# Redesigning a minibinder for a Nodularia spumigena glycosyltransferase

Target, a glycosyltransferase from Nodularia spumigena: MSHVSIVIPTLNEQTSLGRTLRQLTLLNPPAWEILVVDGGSCDQTVAIAHNSLELFNGAVNVQVLLKSLKS

Starting minibinder: SPPIIIIIPPAGTGVSPQIQEILKNAGKGPPDPKEREEILKKAIDHLDDVFEALAKAKNEERAAEAERELKRLSKELGVSVHVIPPDPDD

Modelled complex:
Amino acid sequence: MSHVSIVIPTLNEQTSLGRTLRQLTLLNPPAWEILVVDGGSCDQTVAIAHNSLELFNGAVNVQVLLKSLKS
Amino acid sequence: SPPIIIIIPPAGTGVSPQIQEILKNAGKGPPDPKEREEILKKAIDHLDDVFEALAKAKNEERAAEAERELKRLSKELGVSVHVIPPDPDD
Repeated sequence: MSHVSIVIPTLNEQTSLGRTLRQLTLLNPPAWEILVVDGGSCDQTVAIAHNSLELFNGAVNVQVLLKSLKS
Repeated sequence: SPPIIIIIPPAGTGVSPQIQEILKNAGKGPPDPKEREEILKKAIDHLDDVFEALAKAKNEERAAEAERELKRLSKELGVSVHVIPPDPDD
């Protein structure tokens, strides 16, 4: 595994995030970790991110982080 | 060696040749935990401009504006941060 962190800033990306995460499962060599950083989505983005964690099957460290836009 | 951060703009592709090349050339194993924490914290803290651009723009315009802010962030953080340009309709 490479010592690379992939960061994906998201805000209301329910139509595209799932595809991007599925594509990341195809990377070889894989990244060390993937961080989905959500800026306060009010659609299905966060749910899709959490549901997509299972695609990596423990091979990559994947986290969903919530960042307030008011900070 | 310092950790490498790849930022993928909204609607970007996860399998672009640029990402694969970076991963192939990166060091192996876990990144240094202290350097990783510091660089990621800075990168995430600077995403406010990206999120503001996303909130104000429409889909295609949002990706372009977010990409510009991510490129500015990459220059501020140096060679450890890579921004992958978006593909159309991805």

Every structure and binding outcome here is a computed prediction, not a measurement.

## I8T+F51Y

With I8T+F51Y, the binder was predicted to grip the target about as tightly as the current lead, the starting design. On the binder's first strand, T8 kept the backbone pairing with target V7 but lost isoleucine's contacts with I6 and L24. In helix 2, Y51 covered less of the target, though it hydrogen-bonded to the V37 backbone. Neither substitution was kept.

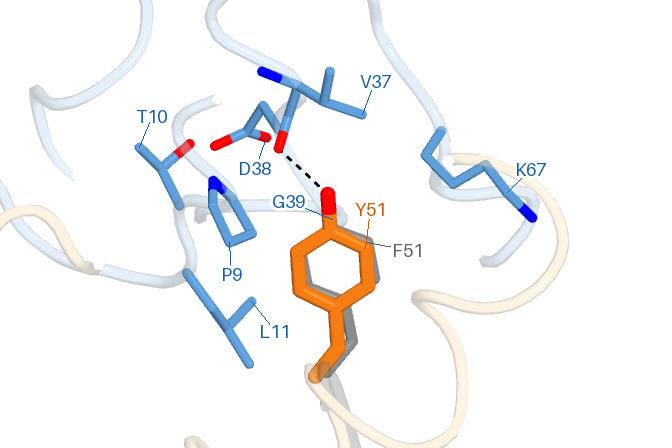
F51Y near target P9, T10 and V37, with the old side chain gray, the new one orange and target residues blue. The close-ups each come from a single predicted structure, whose polar contacts are dashed; the text counts only contacts that most of the models share.

## L47I+V50L

The L47I+V50L variant was modelled to be about as good a binder as the current lead, which stayed in place. In helix 2, I47 still met the target's P9 and V37 and also reached K67, while L50 lost valine's contact with P9. The hydrophobic contacts were reshuffled to little net effect.

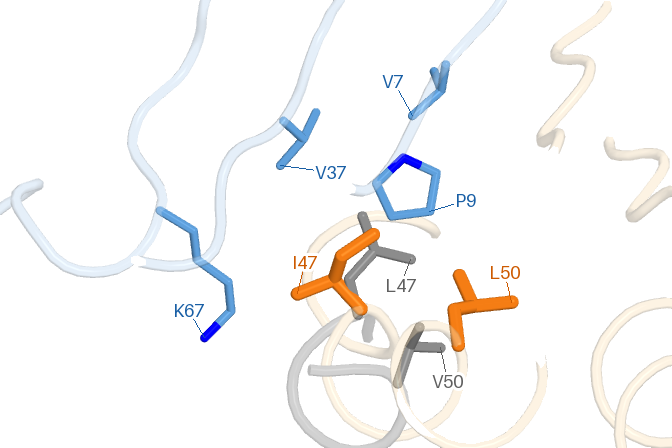
L47I+V50L beside target V7, P9, V37 and K67.

## L23K

L23K roughly kept the predicted affinity and was not adopted. The helix 1 leucine had nestled among target V4, L27, P29 and A31. Lysine retained V4 and P29 and hydrogen-bonded to the P29 backbone. Its long aliphatic stem may partly stand in for leucine, with the polar tip making up some of the difference.

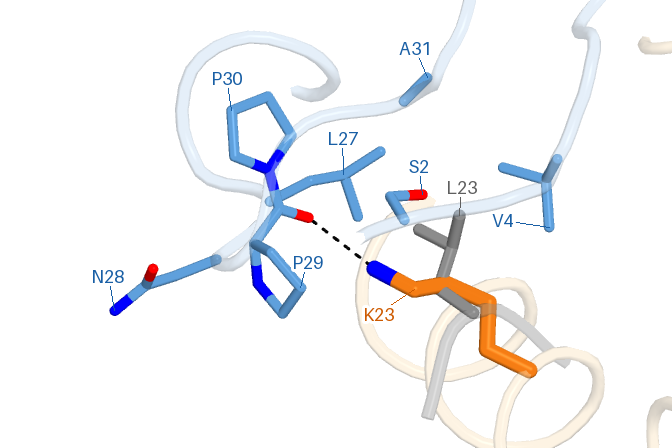
L23K among target V4, L27, P29 and A31.

## G14N+R36A+D48S+L54I

G14N+R36A+D48S+L54I came out as affinity-lowering in the predictions and was dropped. The binder's loop lost the backbone hydrogen bond from position 14 to target Q23. Helix 2 gave up its salt bridges from R36 to target E33 and from D48 to target K67, as well as position 54's contact with target L11. Any of these losses could have contributed.

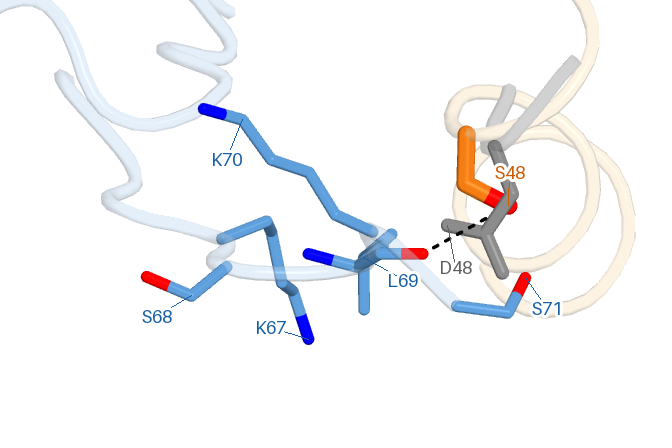
D48S near target K67, L69 and K70.

## I5L+L23I+L40R+F51Y

The calculations indicated that I5L+L23I+L40R+F51Y disfavored complex formation, so it was discarded. No reliable binding pose emerged, leaving no new contacts to interpret. L40R put a charge where helix 2 had leaned on target S5 and L35, but the other three substitutions cannot be ruled out as causes.

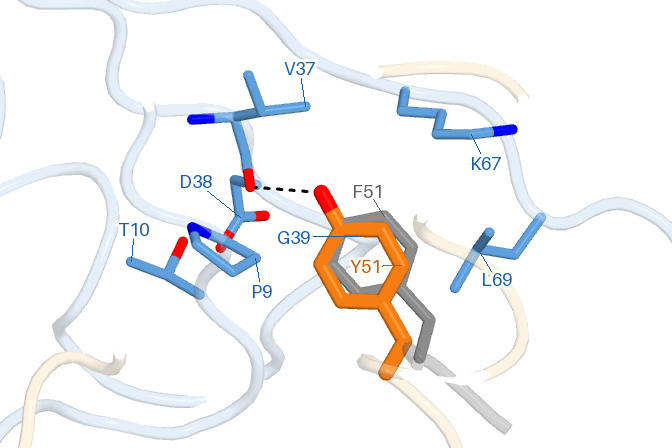
F51Y with target P9, V37 and K67.

## I8T+G27N+R36K+D48M

Once I8T+G27N+R36K+D48M was made, the binder was expected to hold the target more loosely than the current lead, which was retained. The original residues had supplied backbone bonds to target V7 and H3 and salt bridges to E33 and K67. The variant's placement was too uncertain to tell what became of them.

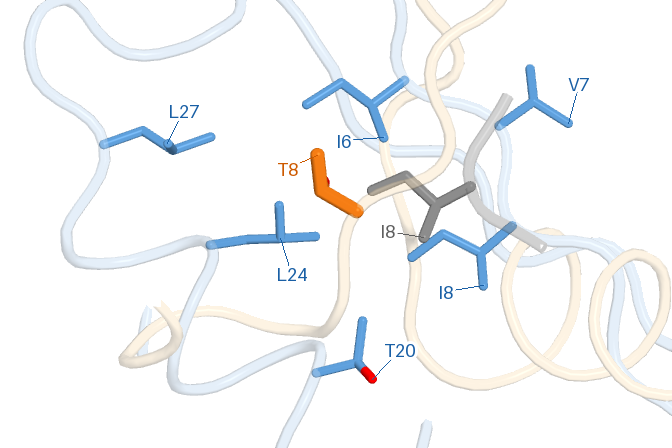
I8T near target I6, V7 and L24, with the variant laid onto the earlier design's pose.

## I6T+D90L

I6T+D90L was predicted to bind about as well as the current lead and was set aside. Binder T6 lost contact with the target's V4 but preserved the backbone bonds to S5 and V7. Threonine, like isoleucine, is β-branched and suits a strand, which may explain the tolerance. The binder's terminal L90 only grazed target Q23.

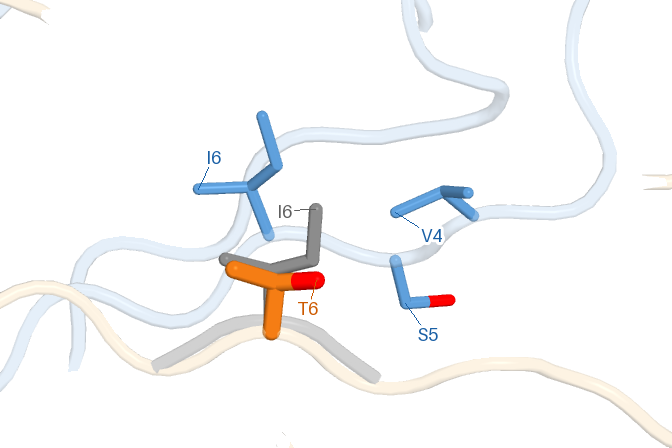
I6T beside target V4, S5 and I6.

## P31V

The P31V variant gained predicted affinity and became the current lead. The loop proline had touched the target's H3 and W32, whereas valine touched only H3. Target W32 traded binder P30 for R36 as a partner, and binder I8 picked up target T20. Removing proline's rigid ring may have let the loop settle differently, but the contacts do not clearly explain the gain.

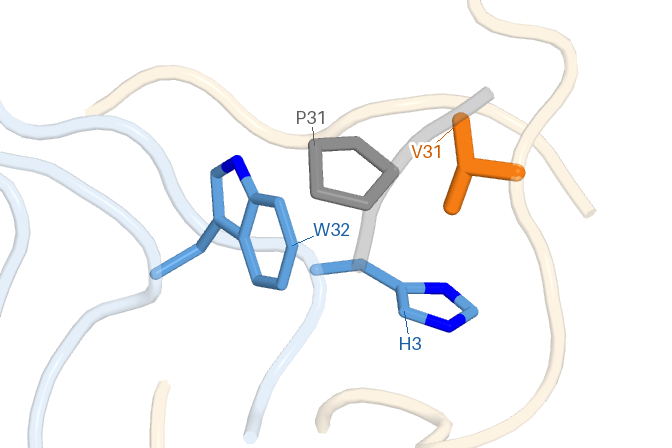
P31V next to target H3 and W32.

## K28E

K28E was computed to be roughly affinity-preserving and was not carried forward. The loop lysine had only brushed target M1 and H3, and glutamate formed a hydrogen bond to the M1 backbone. Such a bond at a flexible chain end competes with water and probably adds little.

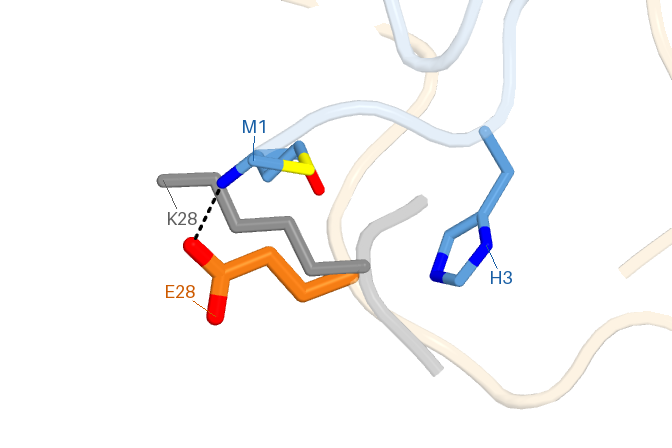
K28E near target M1 and H3.

## I5V+A11P+V15I+R62K

In the calculations, I5V+A11P+V15I+R62K disfavored complex formation, and the lead stood. Binder positions 5 and 11 stayed marginal, while I15 extended the loop's reach to target L26 and L27 alongside Q23. In helix 3, K62 kept the salt bridge to target E13 but lost arginine's bond to the L11 backbone. Binder I8 also slipped off target T20 and L24. No single cause can be isolated.

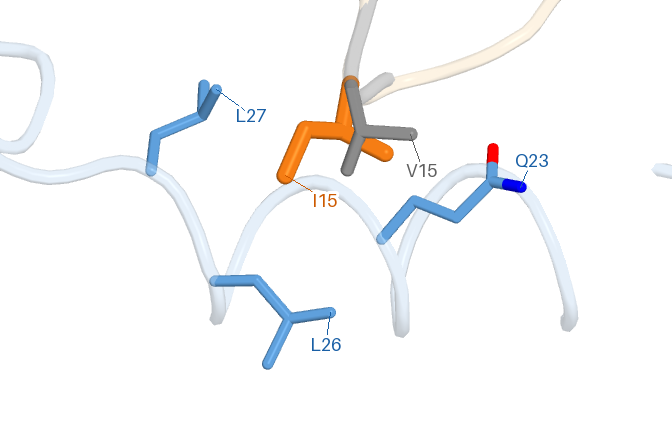
V15I facing target Q23, L26 and L27.

## L40I+D48F+A55K+L70K

With L40I+D48F+A55K+L70K, the binder was predicted to grip more tightly, and all four substitutions entered the lead. The most visible change was in helix 2, where D48 had formed a salt bridge with target K67. F48 instead spread across the target's P9, T10, V37, D38, G39, K67 and L69, the patch that binder F51 covered in the starting design.

A flat aromatic ring can bury much of such a surface, making it a plausible contributor, though it was never tested alone. Binder I40 and K55 made only glancing contact, and position 70, in helix 3, let go of target P9.

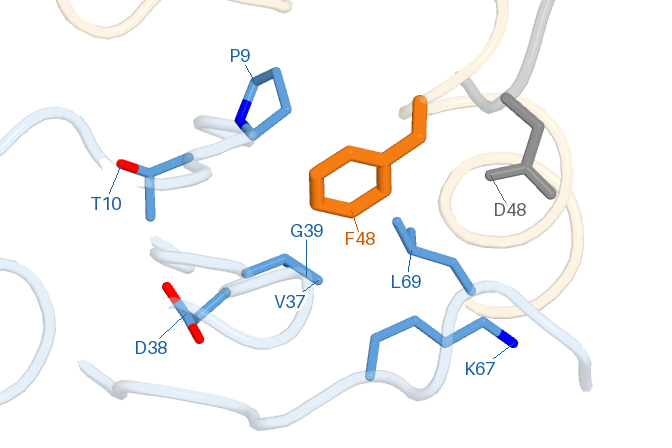
D48F against target P9, V37, K67 and L69, with the old binder laid onto the new pose.

## G14W

G14W was modelled as a worse binder than the current lead and was rejected. Its backbone bond to target Q23 survived, but the neighboring binder T13 lost its own bond to Q23, and binder D87 lost a salt bridge to target R19. The bulky indole gained no packing in return and may have distorted a loop that glycine accommodates easily.

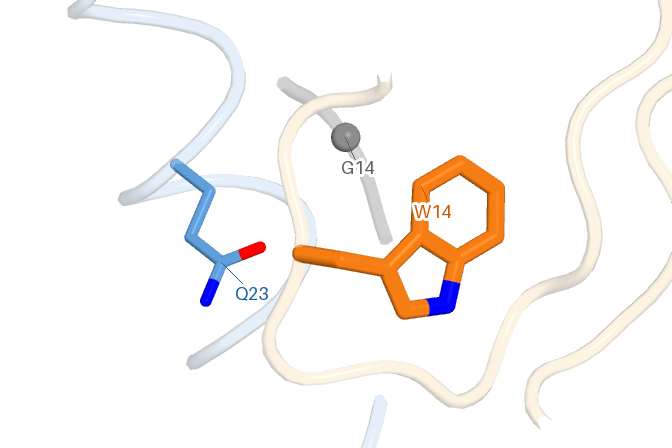
G14W beside target Q23, with the old binder laid onto the new pose.

## D45A

The D45A variant essentially kept its predicted affinity, and the lead was unchanged. Alanine removed a salt bridge from helix 2 to target K67, while binder I40 gained contact with target L35. The charge pair was apparently dispensable, as solvent-exposed ones often are.

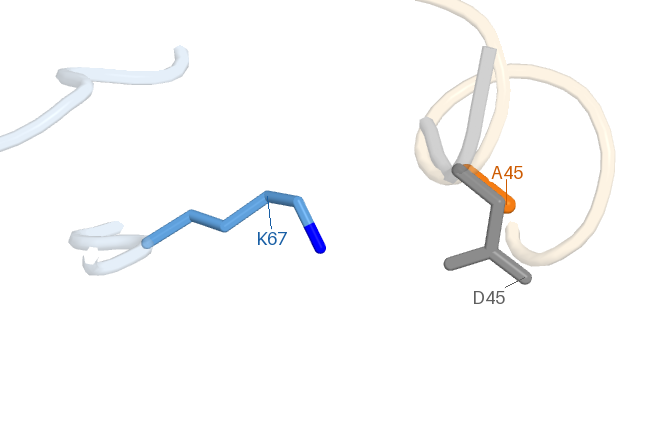
D45A near target K67.

## L23W

L23W was predicted to be affinity-lowering and was not kept. Tryptophan reached further than leucine, adding the target's S2 and I6 and a bond to the P29 backbone. However, binder I4 lost its backbone pairing with target H3 and its contact with V4. The large ring may have crowded the adjoining strand, costing more than it contributed.

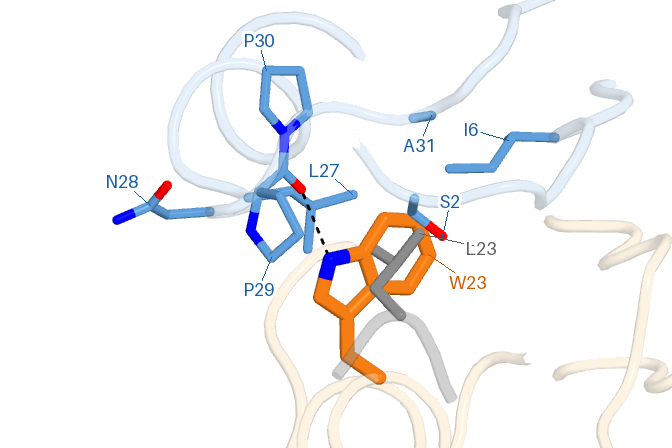
L23W among target S2, I6, L27, P29 and A31.

## L23Y+K28P+D45W+K55R

The calculations indicated that L23Y+K28P+D45W+K55R strongly disfavored complex formation, and it was discarded. Binder Y23 hydrogen-bonded to the target backbone at P29 and A31 but lost L27. W45 exchanged the salt bridge to target K67 for contact with K70, while binder P28 and R55 offered little. Binder T13 again lost its bond to target Q23. An aromatic at position 23 is a suspect, given L23W, but the blame cannot be apportioned.

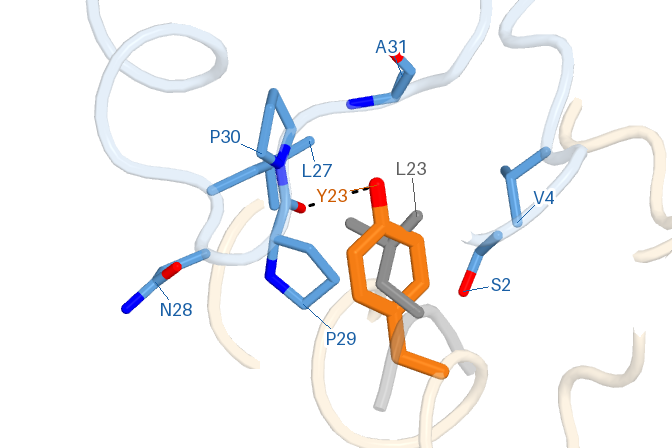
L23Y near target V4, L27, N28, P29 and A31.

## V15L+R36H

Once V15L+R36H was made, the binder was expected to hold the target more tightly, and both substitutions joined the lead. In the loop, V15 had been touching only target Q23, whereas leucine also reached the hydrophobic L26 and L27. In helix 2, H36 replaced arginine's salt bridge to target E33 with a hydrogen bond, still bonding to H3 and resting against W32.

Leucine's extra coverage is an appealing explanation, but I15 had reached the same residues in a variant that fared worse. Neither substitution can take sole credit.

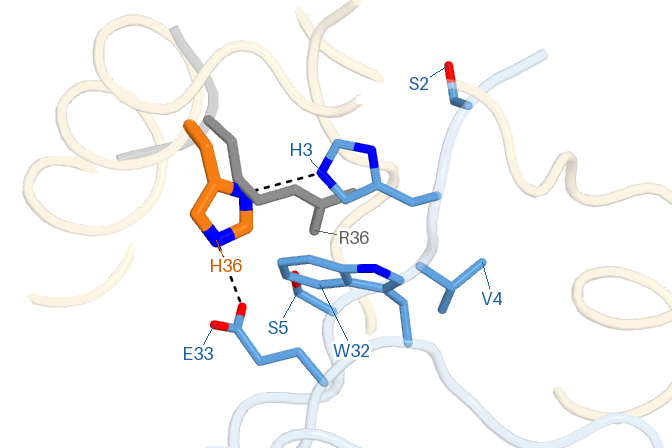
R36H near target H3, S5, W32 and E33.

## G29M+L47F

G29M+L47F was predicted to bind less well than the current lead and was dropped. The loop's M29 gained contact with target H3, but F47 lost target V37 while keeping V7 and P9. Its helix 2 neighbors suffered too: I44 left target V37, and F48 left T10 and L69. Another ring here may have crowded that face, although G29M could also be responsible.

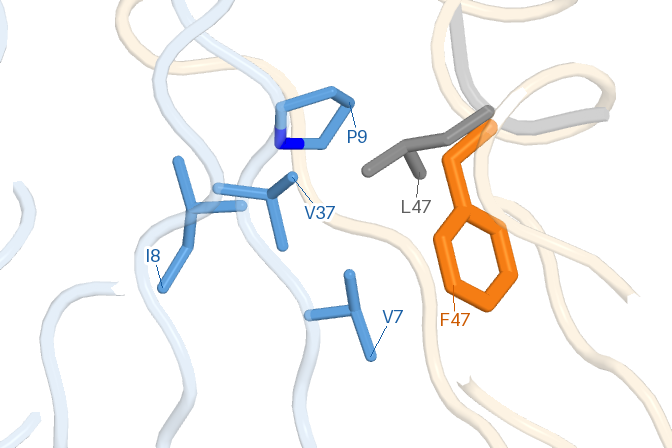
L47F beside target V7, P9 and V37.

## S16L

The S16L variant lost predicted affinity and was not adopted. The loop serine had made no lasting contact, and leucine reached target Q23, L26 and L27, which binder L15 already covered. Binder G12 switched its backbone bond from target T20 to Q23, while T13 and G14 lost theirs to Q23. The new packing seems to have pulled the loop out of register.

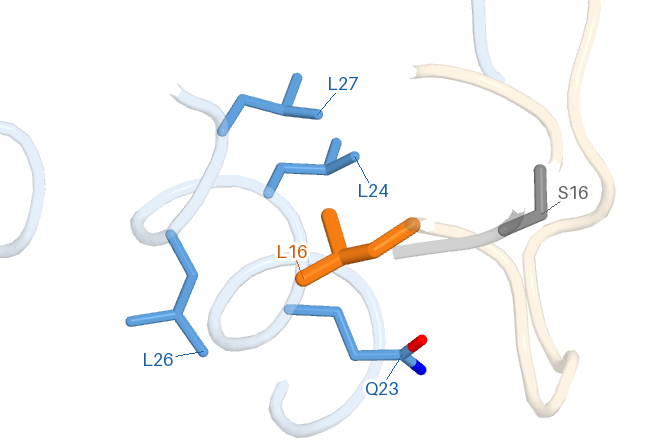
S16L facing target Q23, L24, L26 and L27.

## L23M

L23M was computed to be affinity-lowering, so leucine stayed. Methionine held on to the target's V4, P29 and A31 but lost L27 and P30, and binder G27 lost its backbone bond to target S2. A looser fit is possible, yet lysine had also lost L27 without penalty in the starting design, so the contacts are not a full explanation.

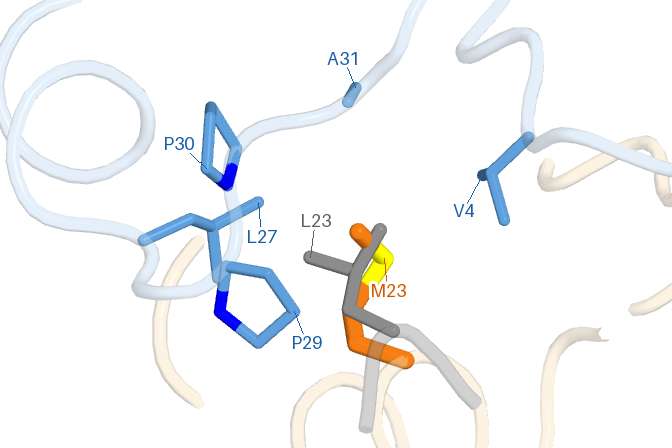
L23M among target V4, L27, P29, P30 and A31.

## The final design

The best design overall carried V15L+P31V+R36H+L40I+D48F+A55K+L70K. It was predicted to bind far better than the starting design, with a confidently modelled interface.

Final minibinder: SPPIIIIIPPAGTGLSPQIQEILKNAGKGPVDPKEHEEIIKKAIDHLFDVFEALKKAKNEERAAEAEREKKRLSKELGVSVHVIPPDPDD

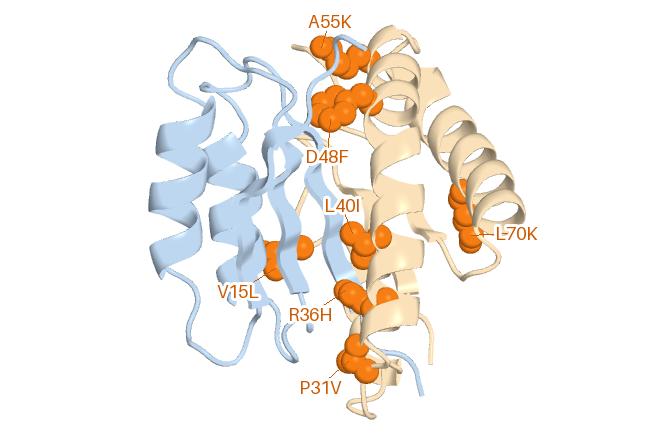
The final complex, with the target pale blue, the binder pale orange and side chains that differ from the start as orange spheres.

## What this target wants from a binder

The predictions favor a strand whose backbone, at binder positions 4, 6 and 8, pairs with target H3, S5 and V7. Isoleucine suits these positions, and threonine was tolerated at 6 and, in one of two variants, at 8.

They also favor a hydrophobic face on helix 2, with aliphatic I44 and L47 and aromatic F48 and F51 covering the target around P9, V37 and K67. The salt bridge from binder D45 appears optional. Near target H3 and W32, valine was preferred to proline at binder position 31, and the hydrogen-bonding H36 was part of an improved pair.

The binder loop from 11 to 14 should keep its hydrogen bonds to target R19, T20 and Q23, with glycine at 14. Binder L15, I19 and L23 supply aliphatic cover for target L27, and no replacement beat leucine at 23.

The predictions argue against tryptophan at binder position 14, leucine at 16, aromatics or methionine at 23, and possibly phenylalanine at 47. Extra contacts from a larger side chain repeatedly came at the expense of those its neighbors already made.